The binder covered a largely hydrophobic patch of proteasome assembly chaperone 4 from Hymenoptera, where aliphatic and aromatic side chains lay along several strands, bordered by loops. The binder was a 117-residue nanobody, numbered here sequentially rather than by an antibody scheme. All structures and binding effects described were computed, and none was measured.

Target: MDRTMAEPKNIDPELVTCSFKCHNILTIVGDIKISCQMIKMKDSYYIWVGDIVDSVMNDLSLALISDYEKVPISTKLMGSAIDSTSINMAARLATKLGKPVYISFNIKADKLSIPAIEKKLSQEISNSLALLEK

Starting nanobody: DVQLVESGGGVVQPGGSLRLSCVASGYSSPVLVFGWYRQAPGKEREKVAHIFLGGITSYADSAKGRFTISRDESKNTVYLQMNSLRPEDTAAYYCRALGVGPVLFYWGQGTLVTVSS

The two are predicted to dock like this:
């Protein structure tokens, strides 16, 4: 992101649209090219998955960590309740990362391909977010 | 309290342009997702465009190539630049926001767009 405004300060205010720790991955699962944008917030993670060239946002799920349950509480915020991919991914990542996770999953693929896509992405996302912590 | 206030609607001729604005107030955290929706008379409310906190955008097929969604984080404002307007774009346009933290979806009151000769 380029600036057209005032010089940066100690805190980069004109880079505020990128002030959160952001990380982008491009990966391929089978023949499907997948873009992933990850944003680290103070106490949560936000992840968008899809095709950056023809981007859509038709789906969003949230997983929360509960003091009383070892399994995260997951819910669909946007999109079809029938498609459980983002719910499952959010729950898995929230468990691994120990923080709330928002996931938007926007990949059209047959039902046989989804588990492999989900597994590959969850691993790459968690690895990349670990790098953002450093 | 969270409040969304839309503006910029009006009457234009076919082929004209309008820029809608929606100011979000009352948030203690950044808005995660802004969206524009529209509802024509006798039809269900439909998605027009979304913009995610990181700048990812998505558009309904009817809006691609003609409409541009953008956001200004310093003003907590989302915009919809509508070009090449057609009579079928006539609708009430609604801003929607999802906040960070306790997850709450909010709607604005809407702004009217009329495209006619």
């Amino acid at each position: 992101m380029d600036r057209t405004m005032a010089e940066p300060k100690n805190i980069d205010p004109e880079l505020v649209t990128c002030s959160f720790k952001c990380h982008n991955i491009l990966t391929i699962v089978g023949d499907i090219k997948i873009s992933c944008q990850m944003i680290k917030m103070k106490d949560s993670y936000y992840i968008w998955v899809g095709d950056i060239v023809d981007s859509v946002m038709n789906d969003l799920s949230l997983a929360l960590i509960s003091d009383y349950e070892k399994v995260p509480i997951s819910t669909k915020l946007m999109g079809s309740a029938i498609d459980s991919t983002s719910i499952n991914m959010a729950a898995r990542l929230a468990t691994k990362l120990g923080k709330p996770v928002y996931i938007s999953f926007n990949i059209k693929a047959d039902k046989l391909s989804i588990p492999a896509i989900e597994k590959k992405l969850s691993q790459e996302i968690s690895n990349s977010l670990a790098l953002l912590e450093k | 309290d969270v409040q969304l206030v839309e503006s910029g609607g009006g009457v234009v001729q076919p082929g004209g342009s309008l820029r809608l604005s929606c100011v979000a107030s009352g948030y203690s955290s950044p808005v995660l997702v802004f969206g524009w929706y529209r509802q024509a008379p006798g039809k269900e409310r439909e998605k027009v465009a979304h913009i995610f906190l990181g700048g990812i955008t998505s558009y309904a097929d009817s809006a691609k190539g003609r409409f541009t969604i953008s956001r200004d984080e310093s003003k907590n404002t989302v915009y919809l630049q509508m070009n090449s307007l057609r009579p079928e774009d006539t609708a009430a346009y609604y801003c929607r926001a999802l906040g960070v933290g306790p997850v709450l979806f909010y709607w604005g009151q809407g702004t009217l767009v009329t495209v006619s000769s």

The starting design could not be placed reliably on the target, so its contacts were unknown. Trial 1 made Y59F in CDR2, removing a hydroxyl from an aromatic ring. The variant ranked about the same and was set aside. Its placement was equally uncertain, leaving no contacts to interpret.

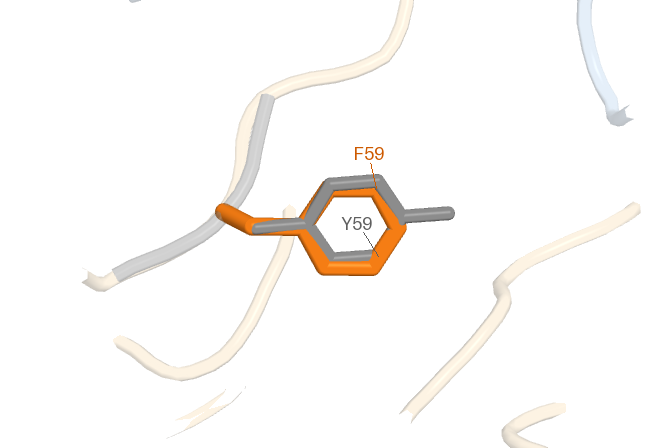
Y59F is shown with the old side chain gray and the new one orange; target residues, blue in these close-ups, are too distant to appear. Only one of the repeated predictions is pictured each time, with dashes for its possible hydrogen bonds; the text follows the consensus of the predictions, so the two can differ.

Trial 2 combined L32Y in CDR1 with G99L in CDR3, enlarging two residues with no known partners. The pair ranked worse than the start. There was still no dependable pose, and neither edit could be blamed individually.

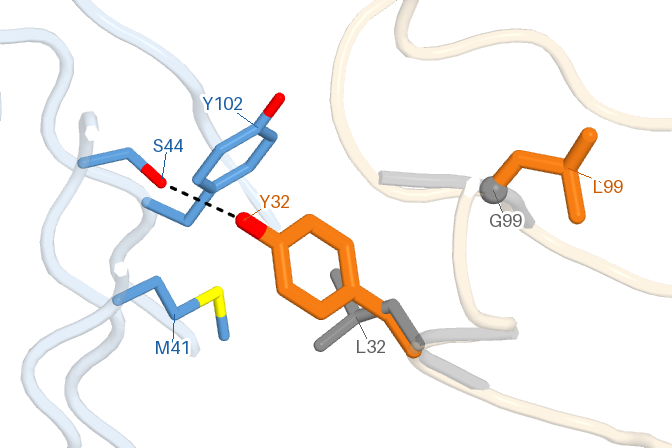
L32Y and G99L are shown with target Met41, Ser44 and Tyr102.

Trial 3 returned to the starting Gly99 with G99F alone. This was predicted to stabilize the complex greatly, and it became the best design so far. A credible pose emerged, although Phe99 only grazed target Tyr102. So light a contact hardly explained the gain; replacing a flexible glycine may have helped shape CDR3.

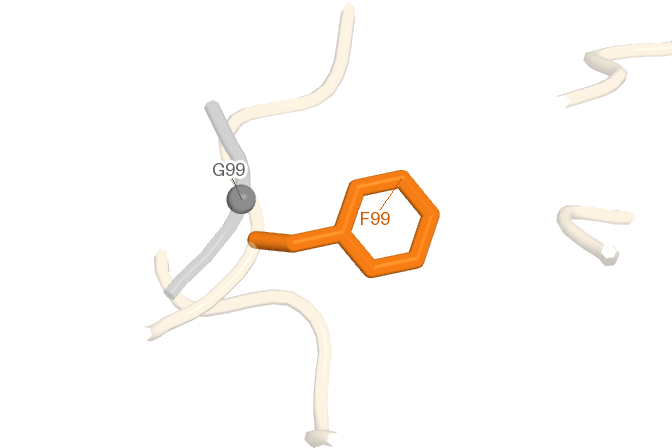
G99F is shown, with no target residue near enough to draw.

Trial 4 made S58T in CDR2, where the serine lay against target Val56 and Met57 and hydrogen-bonded to the Met57 backbone. The variant was far inferior by the score, and its pose became uncertain. Threonine retains a hydroxyl but adds a methyl branch, which perhaps fitted poorly with CDR2 as it was then arranged.

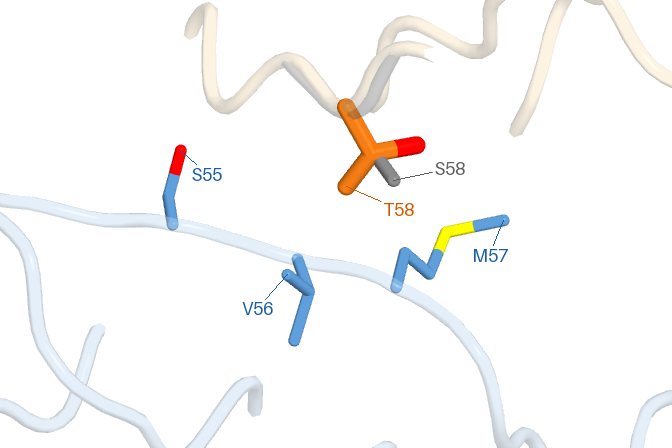
S58T is shown with target Ser55, Val56 and Met57.

In trial 5, V100I lengthened a CDR3 side chain that rested on target Met41. It ranked far worse, and the binder could no longer be placed with confidence. The space beside Met41 may have had little room for another carbon.

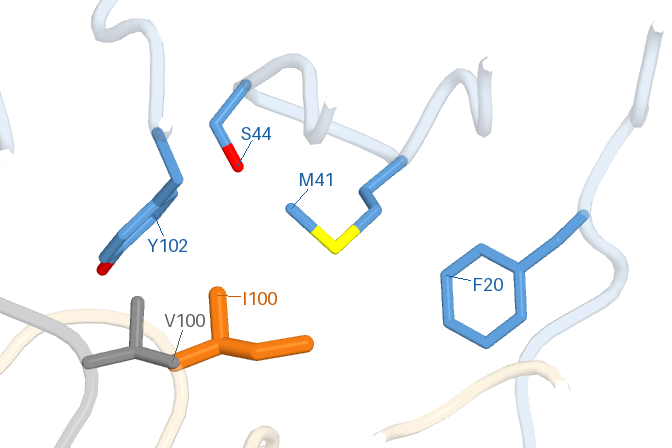
V100I is shown with target Phe20, Met41, Ser44 and Tyr102.

Trial 6 tested F52Y in CDR2, where the phenylalanine sat against target Tyr46, Trp48, Met57 and Ser104. The edit was predicted to destabilize the complex severely, and no reliable pose remained. An added hydroxyl could have crowded this mostly nonpolar site or been buried without a partner.

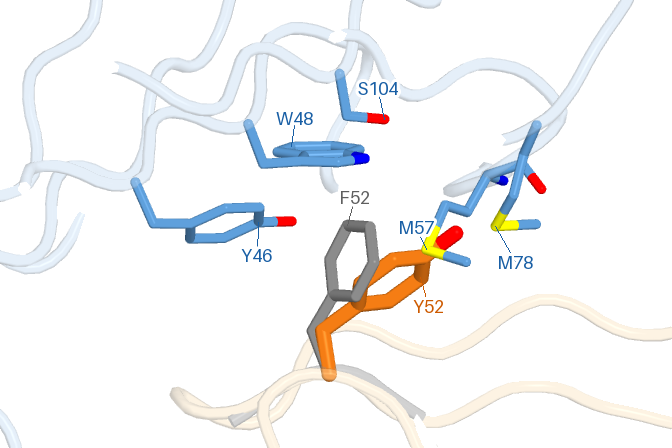
F52Y is shown with target Tyr46, Trp48, Met57, Met78 and Ser104.

Trial 7 paired F52A, removing that same ring, with S28E at a CDR1 position that made no consistent contact. Together they ranked far better, and both were carried forward. Glu28 still had no regular partner, and Ala52 kept only target Met57. Binder Val33 gained target Met78, and binder Ile56 gained target Ser55 and Val56. Meanwhile, binder Thr57 lost its backbone hydrogen bond to target Ser55, and binder Ser58 left target Val56. Removing the ring may have let neighbors settle differently, but neither edit was tested alone.

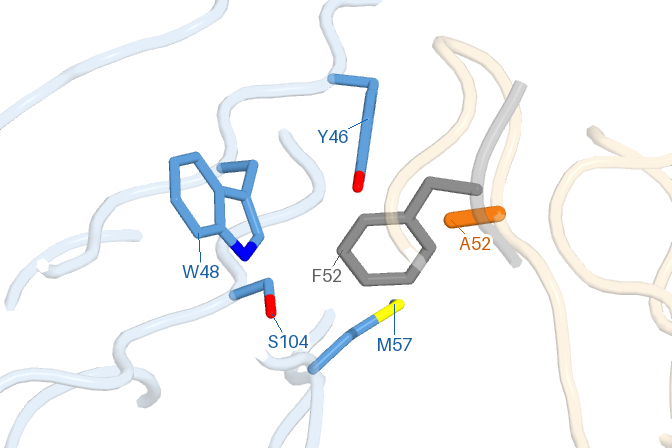
F52A is shown with target Tyr46, Trp48, Met57 and Ser104.

Trial 8 made L98I in CDR3, where leucine brushed target Leu60 and Leu77. The result was inferior by the score. Ile98 packed against target Leu77 and Met78, but the pose shifted. Binder Lys47 gained a hydrogen bond to target Asn58 and binder Ser58 met target Met57, while binder Ile56 lost target Val56. Branching nearer the backbone may have nudged the binder into a poorer overall fit.

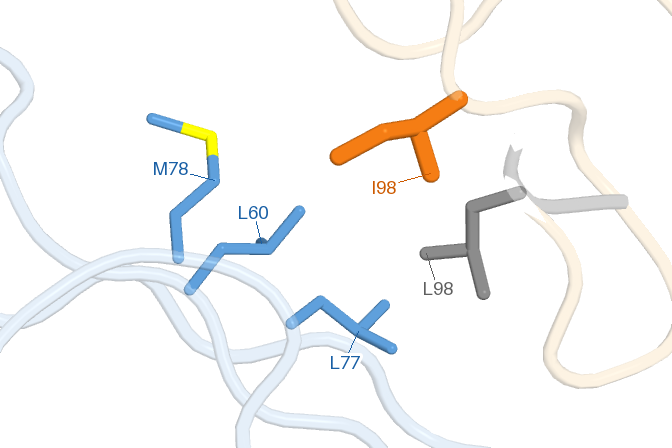
L98I is shown with target Leu60, Leu77 and Met78.

Trial 9 changed CDR2 with H50W and L53I. His50 had hydrogen-bonded to the target's Met57 backbone and touched Met78, while Leu53 lay on target Phe20 and Ile39. The ranking was essentially unchanged, so neither edit was kept. Trp50 packed against target Met57, Asn58 and Met78 without the hydrogen bond, and Ile53 moved to target Tyr46. Binder Thr57 formed a backbone bond with target Met57, binder Leu32 reached target Met41, and binder Val33 lost target Met57. Gains and losses plausibly cancelled.

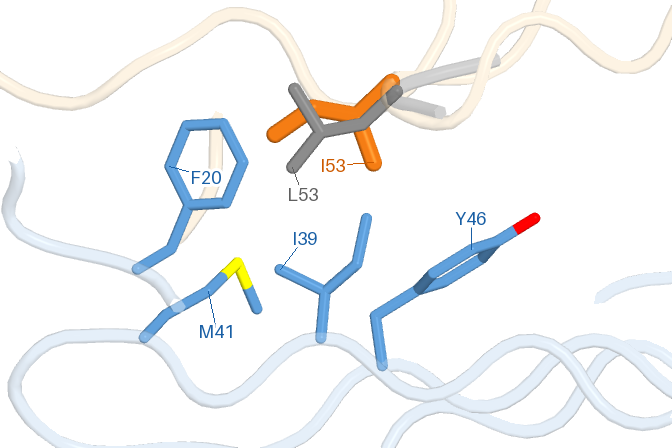
L53I is shown with target Phe20, Ile39, Met41 and Tyr46.

In trial 10, F105L replaced a CDR3 ring that leaned on target Met78. It was predicted to destabilize the complex. Leu105 found no lasting contact, suggesting that the ring's reach and broad face suited the methionine. Binder Ser58 traded its hydrogen bond with target Asn58 for packing on Met57, binder Val103 settled on target Leu77, and binder Ile56 lost target Val56.

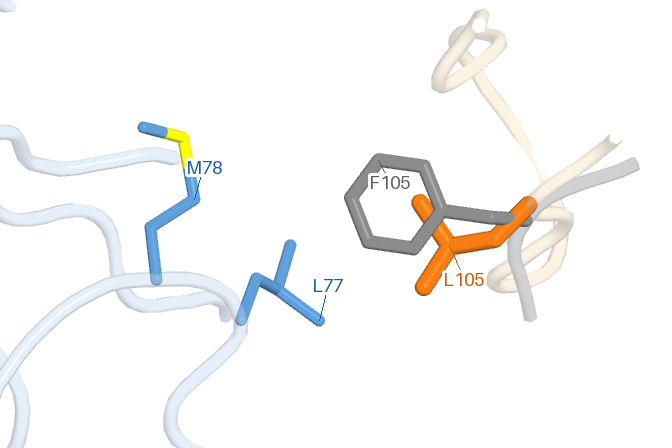
F105L is shown with target Leu77 and Met78.

Trial 11 combined A52G and I56T in CDR2. Ala52 had touched target Met57, and Ile56 had spanned target Trp48, Ser55, Val56 and Met57. This variant ranked far worse. Gly52 scarcely reached Met57, and Thr56 retained only Trp48 and Ser55, although binder Thr57 gained a backbone bond with target Met57. Lost hydrophobic coverage was a likely cause, though the edits could not be separated.

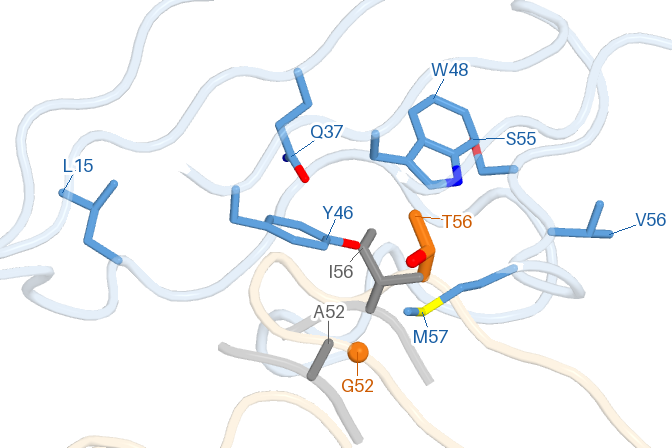
A52G and I56T are shown with target residues including Trp48, Ser55, Val56 and Met57.

Trial 12 repeated S58T, now in the design carrying Glu28 and Ala52, where the serine hydrogen-bonded to target Asn58. It was superior by the score and became the best design so far. Thr58 bonded to the target's Met57 backbone instead, and binder His50 gained packing on Met57. The contrast with trial 4 suggested that the rearranged CDR2 contacts now accommodated the methyl branch. An edit rejected in one background could thus be worth retesting in another.

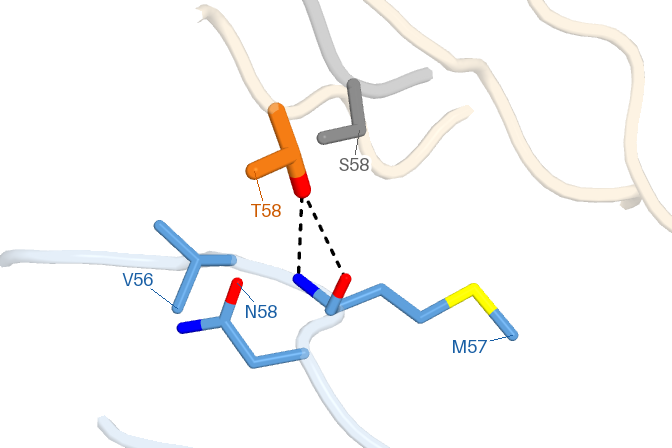
S58T is shown with target Val56, Met57 and Asn58.

Trial 13 made G55K at a CDR2 position with no persistent target contact. Predicted stability was about the same, and the glycine stayed. Lys55 just reached target Glu14, and binder Ile56 picked up target Gln37. The opposite charges probably met too loosely to matter.

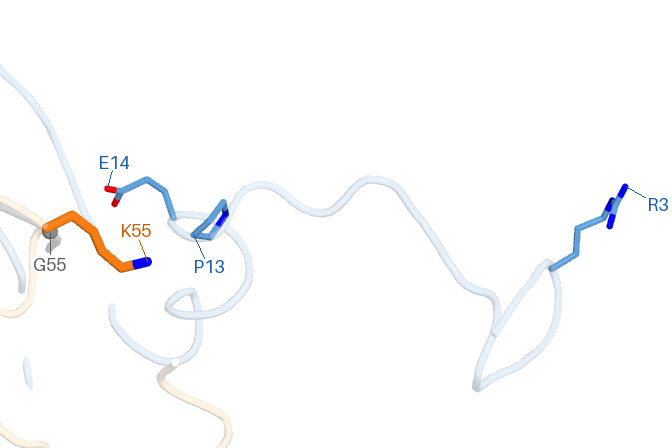
G55K is shown with target Arg3, Pro13 and Glu14.

Trial 14 tested V103Y in CDR3, where valine lightly touched target Leu62 and Leu77. The variant was comparable by the score and was not adopted. Tyr103 packed against target Leu62, Leu64 and Tyr102, so broader contact did not by itself bring a better rank.

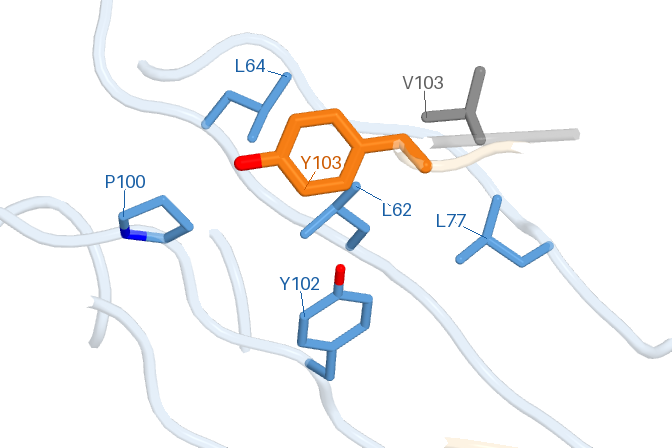
V103Y is shown with target Leu62, Leu64, Leu77, Pro100 and Tyr102.

Trial 15 made that same valine small and polar with V103S. It ranked level with the best design so far, which was retained. Ser103 hydrogen-bonded to target Tyr102, and binder Ile56 gained target Gln37. With such different side chains faring alike, position 103 seemed to be a tolerant edge of the interface.

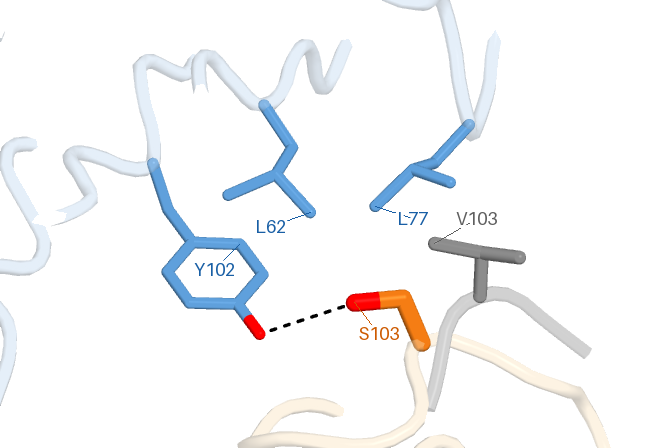
V103S is shown with target Leu62, Leu77 and Tyr102.

The overall best was the design from trial 12, carrying S28E, F52A, S58T and G99F. It ranked far better than the start and had a confidently predicted interface.

Final nanobody: DVQLVESGGGVVQPGGSLRLSCVASGYESPVLVFGWYRQAPGKEREKVAHIALGGITTYADSAKGRFTISRDESKNTVYLQMNSLRPEDTAAYYCRALFVGPVLFYWGQGTLVTVSS

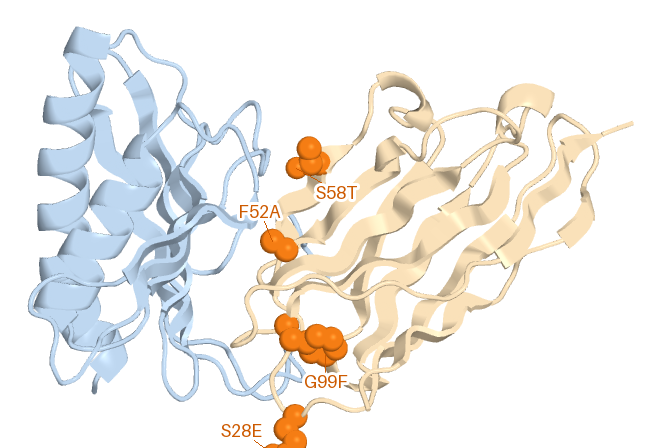
The final complex is shown with the target pale blue, the binder pale orange and side chains that differ from the start as orange spheres.

Overall, the predictions favored closely fitted hydrophobic coverage around target Met57 and Met78. Binder Val33 and His50 touched both, the small Ala52 met Met57, and the aromatic Phe105 met Met78. Beside them, the nonpolar binder Ile56 covered target Trp48, Ser55 and Val56. Binder Pro30, Leu53 and Val100 shared the target's Phe20, Ile39 and Met41 patch, while binder Leu32 lay against target Tyr46 and Tyr102.

The favored polar contacts ran from binder His50 and Thr58 to the target's Met57 backbone, and from the backbones of binder Gly54 and Gly101 to target Gln37 and Tyr102, respectively. Phenylalanine was preferred to glycine at binder position 99 despite little direct contact, and threonine at 58 only once Glu28 and Ala52 were present. Binder positions 55 and 103 tolerated change without benefit. The predictions argued against tyrosine at 52, isoleucine at 98 or 100, leucine at 105, and trimming Ala52 and Ile56 together.